# Reshaping a nanobody against an SRPBCC family protein

The target, an SRPBCC family protein: MSSTEKAMQRQLIEAETNYVLKAPCSRVFAYLSNPANDKIWQGSCVDAQLHAPQPAAGAEYSIKFSFLGRKMDFRARILEVQPESSYAFEVLDGPFYYKGQYRFEADGQHTRIHWHFAAEPGKFFGILPASILRKVLVSQIEKDFITLDRLLAA

The starting nanobody: DVQLVESGGGLVQPGGSLRLSCAASGRTFSLYPMGWFRQAPGKEREFVVAINWYGTTYDAVSLEGRFTISRDNAKNTVYLQINSLRPEDTAVYYCASSSSIRAEDVRSADEYDYWGQGTLVTVSS

Here is the predicted structure of the unmutated complex.
């Protein structure tokens, strides 16, 4: 098997980045830890619906993405909601598995976010190399943080 | 290759405490669940504690909270803190890791594909 064929069959995409939002941590956490808001601040998110009265560990949600020309429907679960500290999630059902975590630190009236994401898309994106896919994912979430920063500044 | 190496076992008095370490190598472990299991002589291997990649921990209810797992991703190491040691805690303790970033049942030994050699903990009577 070529290195490219192995990457496509067992591709693990891990991506992470840091960002500083100008809003207080309590406000950033409250907005971001509700996945129903993802359709508002994430450019690739075309729909999101929380299937519980409020975001909490074990709560499920539906989320739809359009990314790299592919539409994807997922059912996901919130894994952890630690106030002003951590929010984590994973796929339960969909075209491929992913999981992610946001970690939050207050920095005065600002918020430091660390985003950590992993996915196993397999052949879903065809022959696109893992390094390219990772770079596009990081670029997209960084644009999304810029959008979120503007939303929360108003 | 993935390797897990436990250390810190030994002879301890009842009521004492012990901290076990599991040094992991061969890949980034921050994406995977890690667990501690134990096996006493003549008994089946049993679940003790686990930690998932984002930090949530799971423990065996029968152990009454005496066992705590922690993780240091920078050192690629997991720890097991054992408090209020009892003679029935005498066992070989194993560190384990899943081969999948998706873990369905972190309490089940079947979830784990990589295992350390084990470290013996003996609690004197």
């Amino acid at each position: 098997m070529s290195s490219t064929e192995k990457a496509m069959q067992r591709q693990l995409i891990e991506a992470e980045t840091n960002y500083v939002l100008k809003a207080p941590c309590s406000r950033v956490f409250a907005y971001l830890s509700n996945p129903a808001n993802d359709k508002i601040w994430q450019g690739s998110c075309v729909d999101a619906q929380l299937h519980a009265p409020q975001p909490a560990a074990g709560a499920e949600y539906s989320i739809k993405f359009s990314f790299l020309g592919r539409k994807m429907d997922f059912r996901a679960r919130i894994l952890e909601v630690q106030p002003e500290s951590s929010y984590a999630f994973e796929v339960l059902d969909g075209p491929f598995y992913y999981k992610g975590q946001y970690r939050f630190e207050a920095d005065g009236q600002h918020t430091r976010i660390h985003w950590h994401f992993a996915a196993e898309p397999g052949k879903f994106f065809g022959i696109l190399p893992a390094s390219i896919l990772r770079k596009v994912l990081v670029s997209q979430i960084e644009k999304d943080f810029i959008t979120l920063d503007r939303l929360l500044a108003a | 290759d993935v390797q897990l190496v436990e250390s810190g076992g030994g002879l301890v008095q009842p009521g004492g405490s012990l901290r076990l370490s599991c040094a992991a190598s061969g890949r980034t472990f921050s994406l995977y669940p890690m667990g501690w299991f134990r096996q006493a002589p003549g008994k089946e291997r049993e679940f003790v504690v686990a930690i998932n990649w984002y930090g949530t921990t799971y423990d065996a209810v029968s152990l009454e909270g005496r066992f705590t797992i922690s993780r240091d991703n920078a050192k690629n190491t997991v720890y097991l803190q054992i408090n209020s040691l009892r003679p029935e805690d005498t066992a070989v303790y194993y560190c384990a890791s899943s081969s999948s970033i998706r873990a369905e049942d972190v309490r089940s030994a079947d979830e784990y594909d990589y295992w350390g050699q084990g470290t013996l903990v003996t609690v004197s009577s």

The site lies mostly on the target's β-strands, where nonpolar Leu12, Leu79, Ala88 and Ala118 mix with charged Glu14, Lys99 and Glu120. The nanobody reaches it with all three binding loops, CDR1, CDR2 and CDR3. Numbering is sequential along each chain, with no antibody scheme.

Every structure and outcome here is computed, and only experiments could confirm them. Each variant is compared with the working design, the best binder so far.

## Threonine in place of Arg102

Does this CDR3 substitution hurt binding?

Result: Yes, it is predicted to hurt. Arginine rests against the target's Tyr97, and threonine may be too short to do the same job. The variant has no reliable pose, so arginine stays.

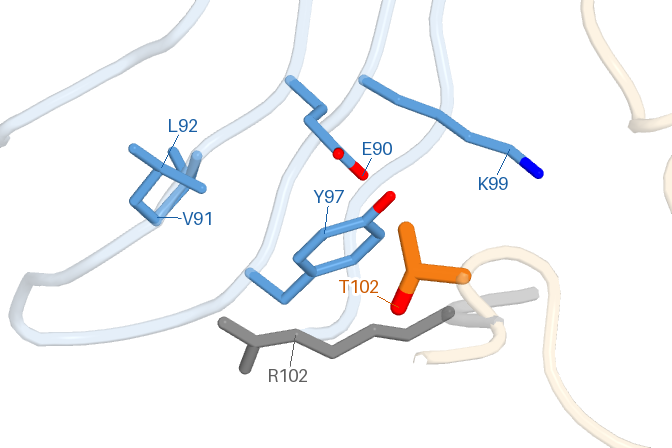
Threonine (orange) in place of Arg102 (gray), overlaid on the earlier pose, with target residues including Leu92 and Tyr97 in blue. In every panel, a dashed line is a polar contact in that particular model; a bond that most other predictions lack is treated as absent in the text.

## Arginine in place of Ile101

Would arginine here in CDR3 hurt how the nanobody sticks?

Result: Yes, it should hurt badly. Isoleucine nestles among the target's Leu12, Tyr97, Lys99, Ala118 and Glu120, with a backbone hydrogen bond to Lys99. The variant cannot be placed confidently, but a long, positive side chain probably suits this partly nonpolar niche poorly. Isoleucine stays.

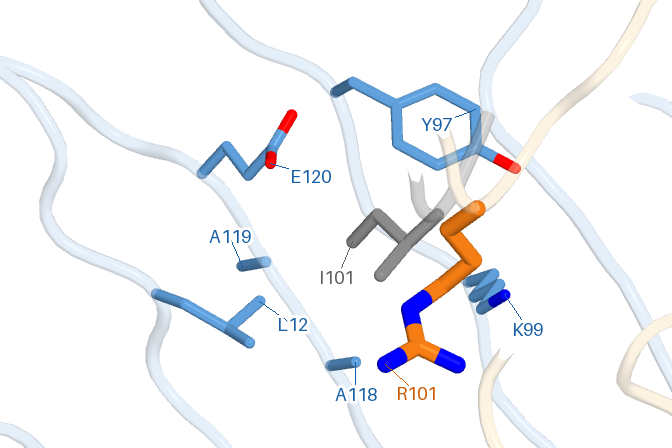
Arginine in place of Ile101, overlaid on the earlier pose with target Leu12, Tyr97 and Lys99.

## Phenylalanine in place of Ile101, serine in place of Arg102

Does this variant bind less or more avidly than the working design?

Result: Far less avidly, by prediction, and it is dropped. A ring may crowd isoleucine's niche, while serine may lose arginine's contact with target Tyr97. The pose is uncertain, and the two effects cannot be separated.

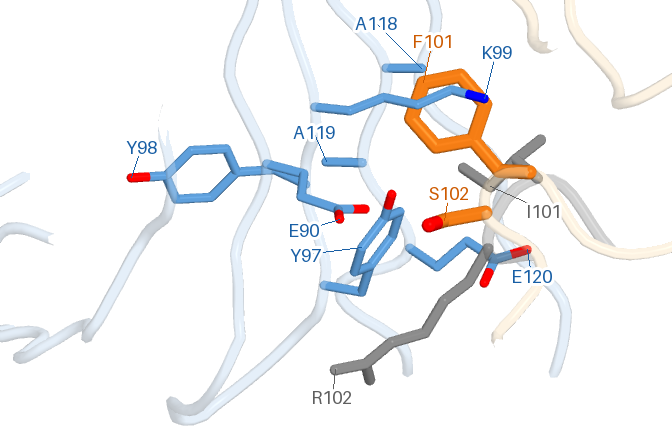
Phenylalanine and serine in place of Ile101 and Arg102, overlaid on the earlier pose with target Tyr97 and Lys99.

## Glycine in place of Trp53

Does this CDR2 substitution make the binder stickier?

Result: No, it is modelled as less sticky. Tryptophan's broad ring covers the target's Lys99, Gly100 and Gln101. No dependable pose emerges with glycine, which presumably leaves that stretch bare. Tryptophan stays.

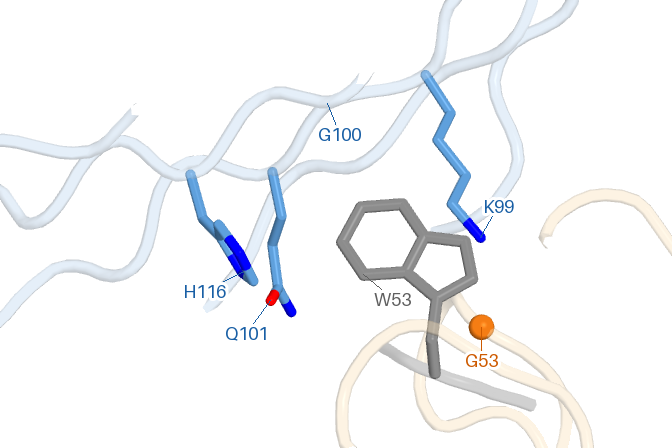
Glycine in place of Trp53, overlaid on the earlier pose with target Lys99, Gly100 and Gln101.

## Phenylalanine in place of Leu31

Does this CDR1 substitution hurt binding?

Result: No, it is predicted to help, and it joins the working design. Leucine touches the target's Glu14 and His116 and makes a backbone hydrogen bond to Lys99. Phenylalanine keeps all that and adds packing against Lys99, Phe117 and Ala118, suggesting that leucine leaves room to fill.

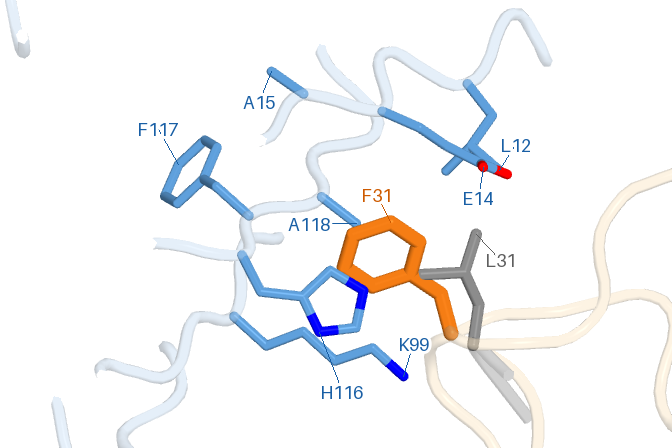
Phenylalanine in place of Leu31, with target Glu14, Lys99, His116, Phe117 and Ala118.

## Serine, lysine and histidine in place of Phe31, Trp53 and Tyr54

Would these substitutions together weaken the binder's hold?

Result: Yes, the predicted loss is large, and none is kept. They replace the rings lying against the target's His116, Gly100 and Ala88, among others. Lost packing, and a positive charge near target Lys99, are plausible causes, but the pose is unclear and no single substitution can be blamed.

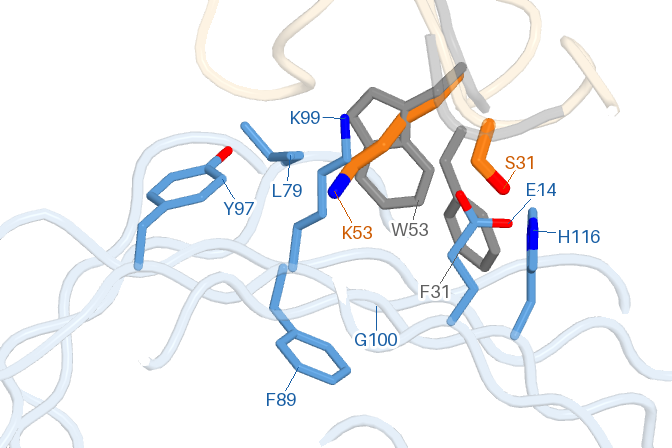
Serine and lysine in place of Phe31 and Trp53, overlaid on the earlier pose with target Glu14, Lys99 and His116.

## Valine in place of Ile101

Does the valine variant bind less or more avidly?

Result: Less avidly, as computed, so isoleucine remains. Valine is also branched and nonpolar, just one carbon smaller, yet it gives no trustworthy pose. The niche between target Leu12 and Tyr97 seems to need the right shape as well as the right chemistry.

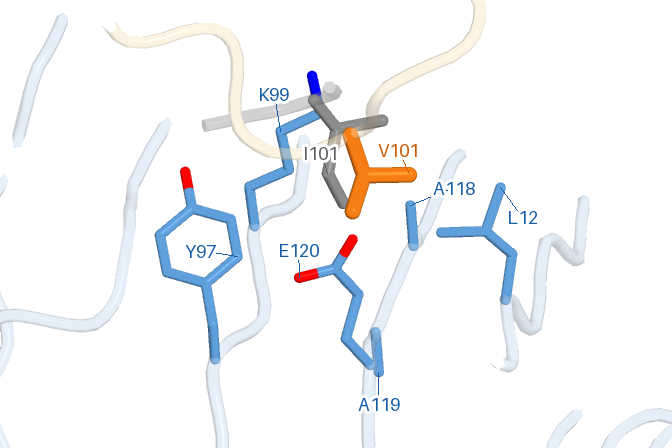
Valine in place of Ile101, with target Leu12, Tyr97 and Ala118.

## Leucine in place of Tyr54

Does leucine here in CDR2 make the binder stickier?

Result: Yes, it is predicted to be stickier, and it carries forward. Leucine keeps tyrosine's contacts with target Leu79 and Ala88 and trades Glu80 for Gln101. A compact, oily side chain may fit this patch better. In CDR3, the binder's Ser100 also gains a hydrogen bond to target Glu120, and Ile101 a backbone one, so the benefit may not be purely local.

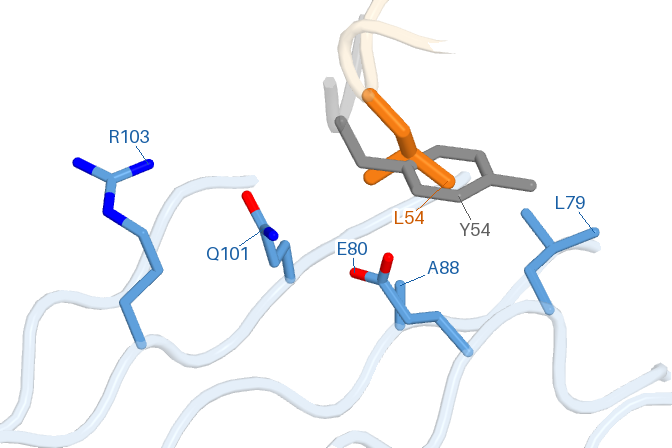
Leucine in place of Tyr54, with target Leu79, Glu80, Ala88 and Gln101.

## Arginine in place of Tyr32

Does arginine at this CDR1 position hurt binding?

Result: Yes, predicted binding weakens. Tyrosine leans on the target's Leu12, whereas arginine only grazes it. A ring is probably a better partner for leucine than a flexible, charged chain, and tyrosine stays.

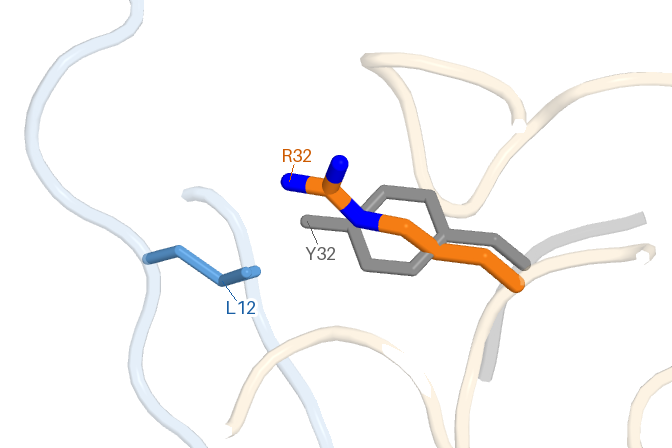
Arginine in place of Tyr32, with target Leu12.

## Tyrosine in place of Ser100

Would this CDR3 substitution hurt how the binder sticks?

Result: Yes, it is expected to hurt greatly. Serine's hydrogen bond to target Glu120 disappears, and tyrosine, perhaps too long to make it, meets target Met1 instead. The binder's Arg102 gains a hydrogen bond to the backbone of target Val91, apparently too little to compensate. Serine stays.

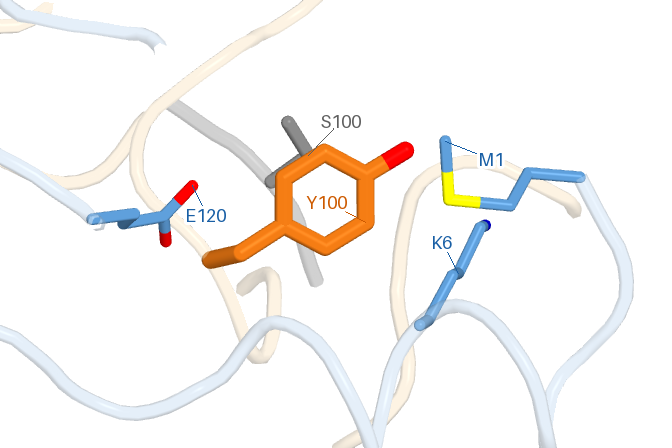
Tyrosine in place of Ser100, with target Met1, Lys6 and Glu120.

## Methionine in place of Phe31, phenylalanine in place of Tyr32

Does this CDR1 variant bind less or more avidly?

Result: More avidly, by prediction, and both substitutions are kept. Methionine meets the same target residues as the ring it replaces and retains the backbone hydrogen bond to Lys99. The binder's Phe32, lacking tyrosine's hydroxyl, still sits against target Leu12. These unchanged contacts do not explain the gain or show which substitution supplies it.

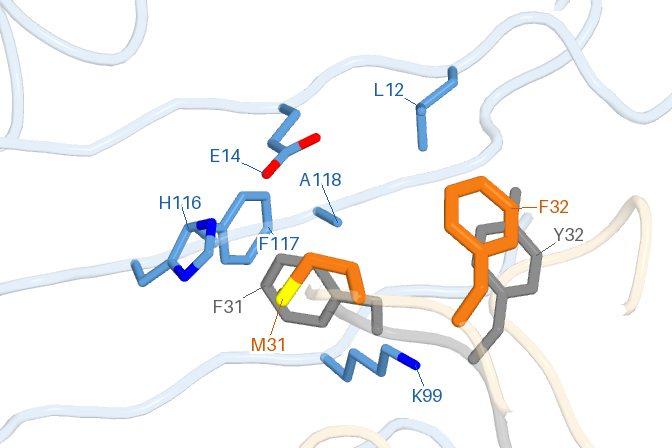
Methionine and phenylalanine in place of Phe31 and Tyr32, with target Leu12, Lys99 and His116.

## Alanine, glycine and valine in place of Pro33, Ser99 and Ala103

Do these substitutions make the binder stickier?

Result: Yes, it is modelled as stickier, and all three carry forward. Positions 33 in CDR1 and 103 in CDR3 have no lasting target contact before or after. Ser99 hydrogen-bonds to target Arg10, which glycine merely brushes, while the binder's Ser30 gains a hydrogen bond to target Glu14. The loops may settle more favorably, but no one substitution can take the credit.

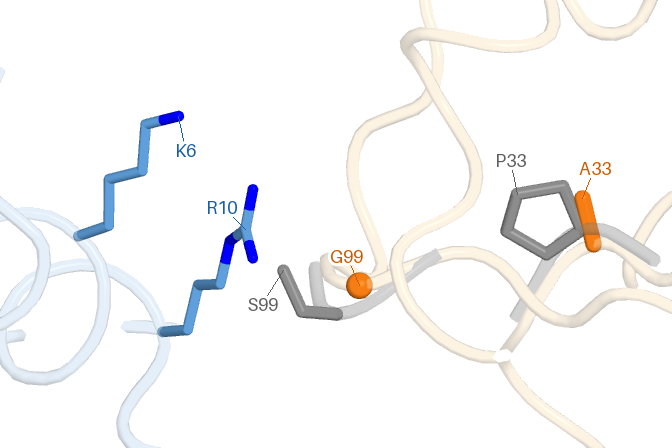
Glycine and alanine in place of Ser99 and Pro33, with target Lys6 and Arg10.

## Glutamate in place of Trp53

Does a negative charge here hurt binding?

Result: Yes, glutamate is predicted to hurt. It forms a salt bridge with target Lys99 but gives up tryptophan's contacts with Leu79, Gly100 and Gln101. The charge pair seems unable to repay that lost coverage, so tryptophan remains.

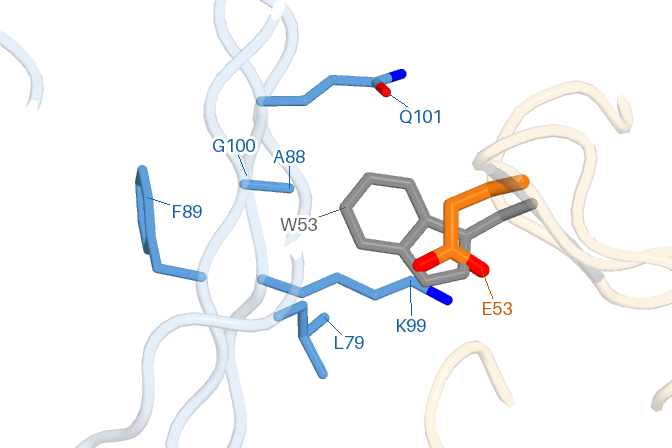
Glutamate in place of Trp53, with target Leu79, Lys99, Gly100 and Gln101.

## Threonine in place of Arg102, in the updated design

Would this substitution hurt the current working design?

Result: Yes, predicted binding falls sharply. Arginine now hydrogen-bonds to the backbone of target Leu92 as well as touching Tyr97. Threonine keeps only Tyr97, and the binder's Ser100 loses contact with target Arg10. Arginine's reach appears to matter, and it stays.

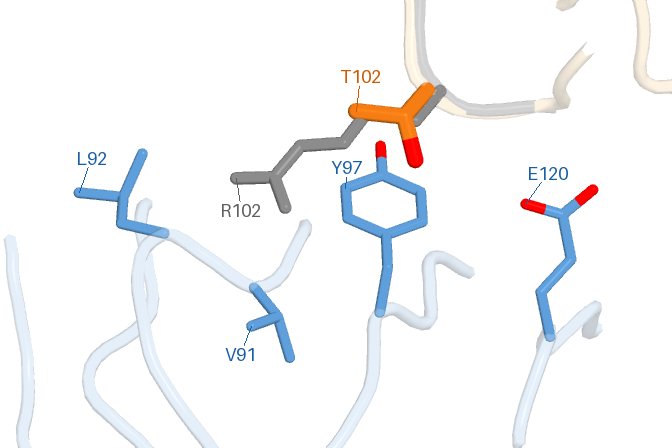
Threonine in place of Arg102, with target Val91, Leu92 and Tyr97.

## Leucine in place of Trp53

Does this variant bind less or more avidly?

Result: Much less avidly, as computed, and it is dropped. Of tryptophan's target partners, leucine retains only Lys99, without the salt bridge that glutamate offers. The binder's Leu54 also swaps target Leu79 for Glu80, and Ile101 loses target Leu12. Being nonpolar is apparently no substitute for a broad ring.

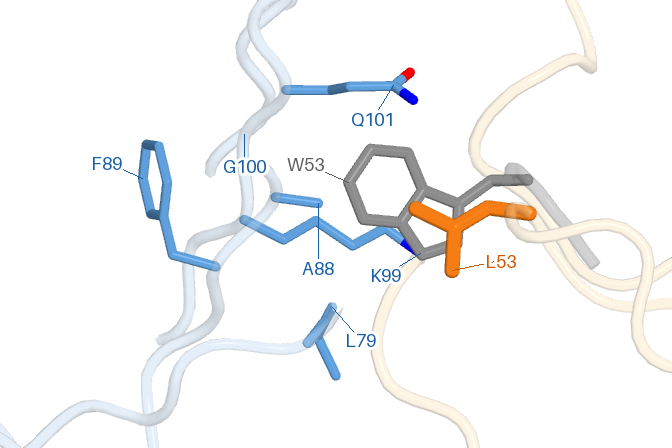
Leucine in place of Trp53, with target Leu79, Lys99, Gly100 and Gln101.

## What this target wants

The best design overall: DVQLVESGGGLVQPGGSLRLSCAASGRTFSMFAMGWFRQAPGKEREFVVAINWLGTTYDAVSLEGRFTISRDNAKNTVYLQINSLRPEDTAVYYCASSGSIRVEDVRSADEYDYWGQGTLVTVSS

It carries Met31, Phe32, Ala33, Leu54, Gly99 and Val103. Its interface is confidently modelled, and its predicted binding is far better than the starting nanobody's.

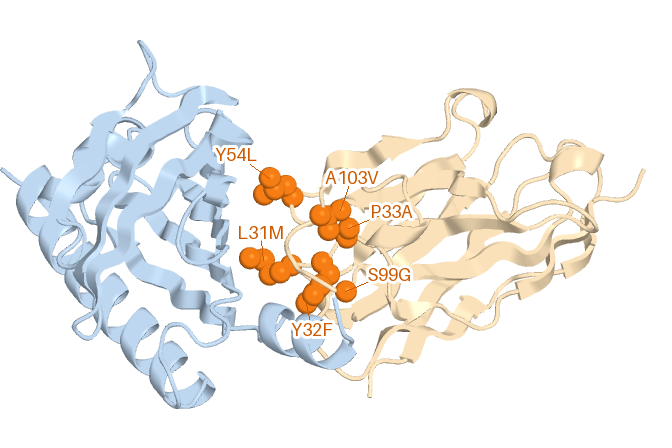
The final complex, with the target pale blue, the binder pale orange and side chains that differ from the start as orange spheres.

In CDR1, the predictions favor a long nonpolar side chain at 31 that reaches target Phe117 and Ala118, and a ring at 32 against Leu12. Methionine with phenylalanine is the best pairing tried. In CDR2, they favor tryptophan at 53 across target Lys99 to Gln101, and leucine at 54 beside Leu79 and Ala88. In CDR3, they favor a small hydrogen-bonding serine at 100, isoleucine's particular shape at 101 and arginine's reach at 102. Ala33, Gly99 and Val103 are supported only as a set.

Polar contacts complete the modelled interface: the binder's Thr28 and Ser30 hydrogen-bond to target Glu14, and its Asp113 forms a salt bridge with target Arg10, though no variant tests these positions.

The predictions argue against shrinking Trp53 or Arg102, resizing Ile101, putting a bulky ring at 100, or trading a well-packed side chain for a charged one, even when that buys a salt bridge.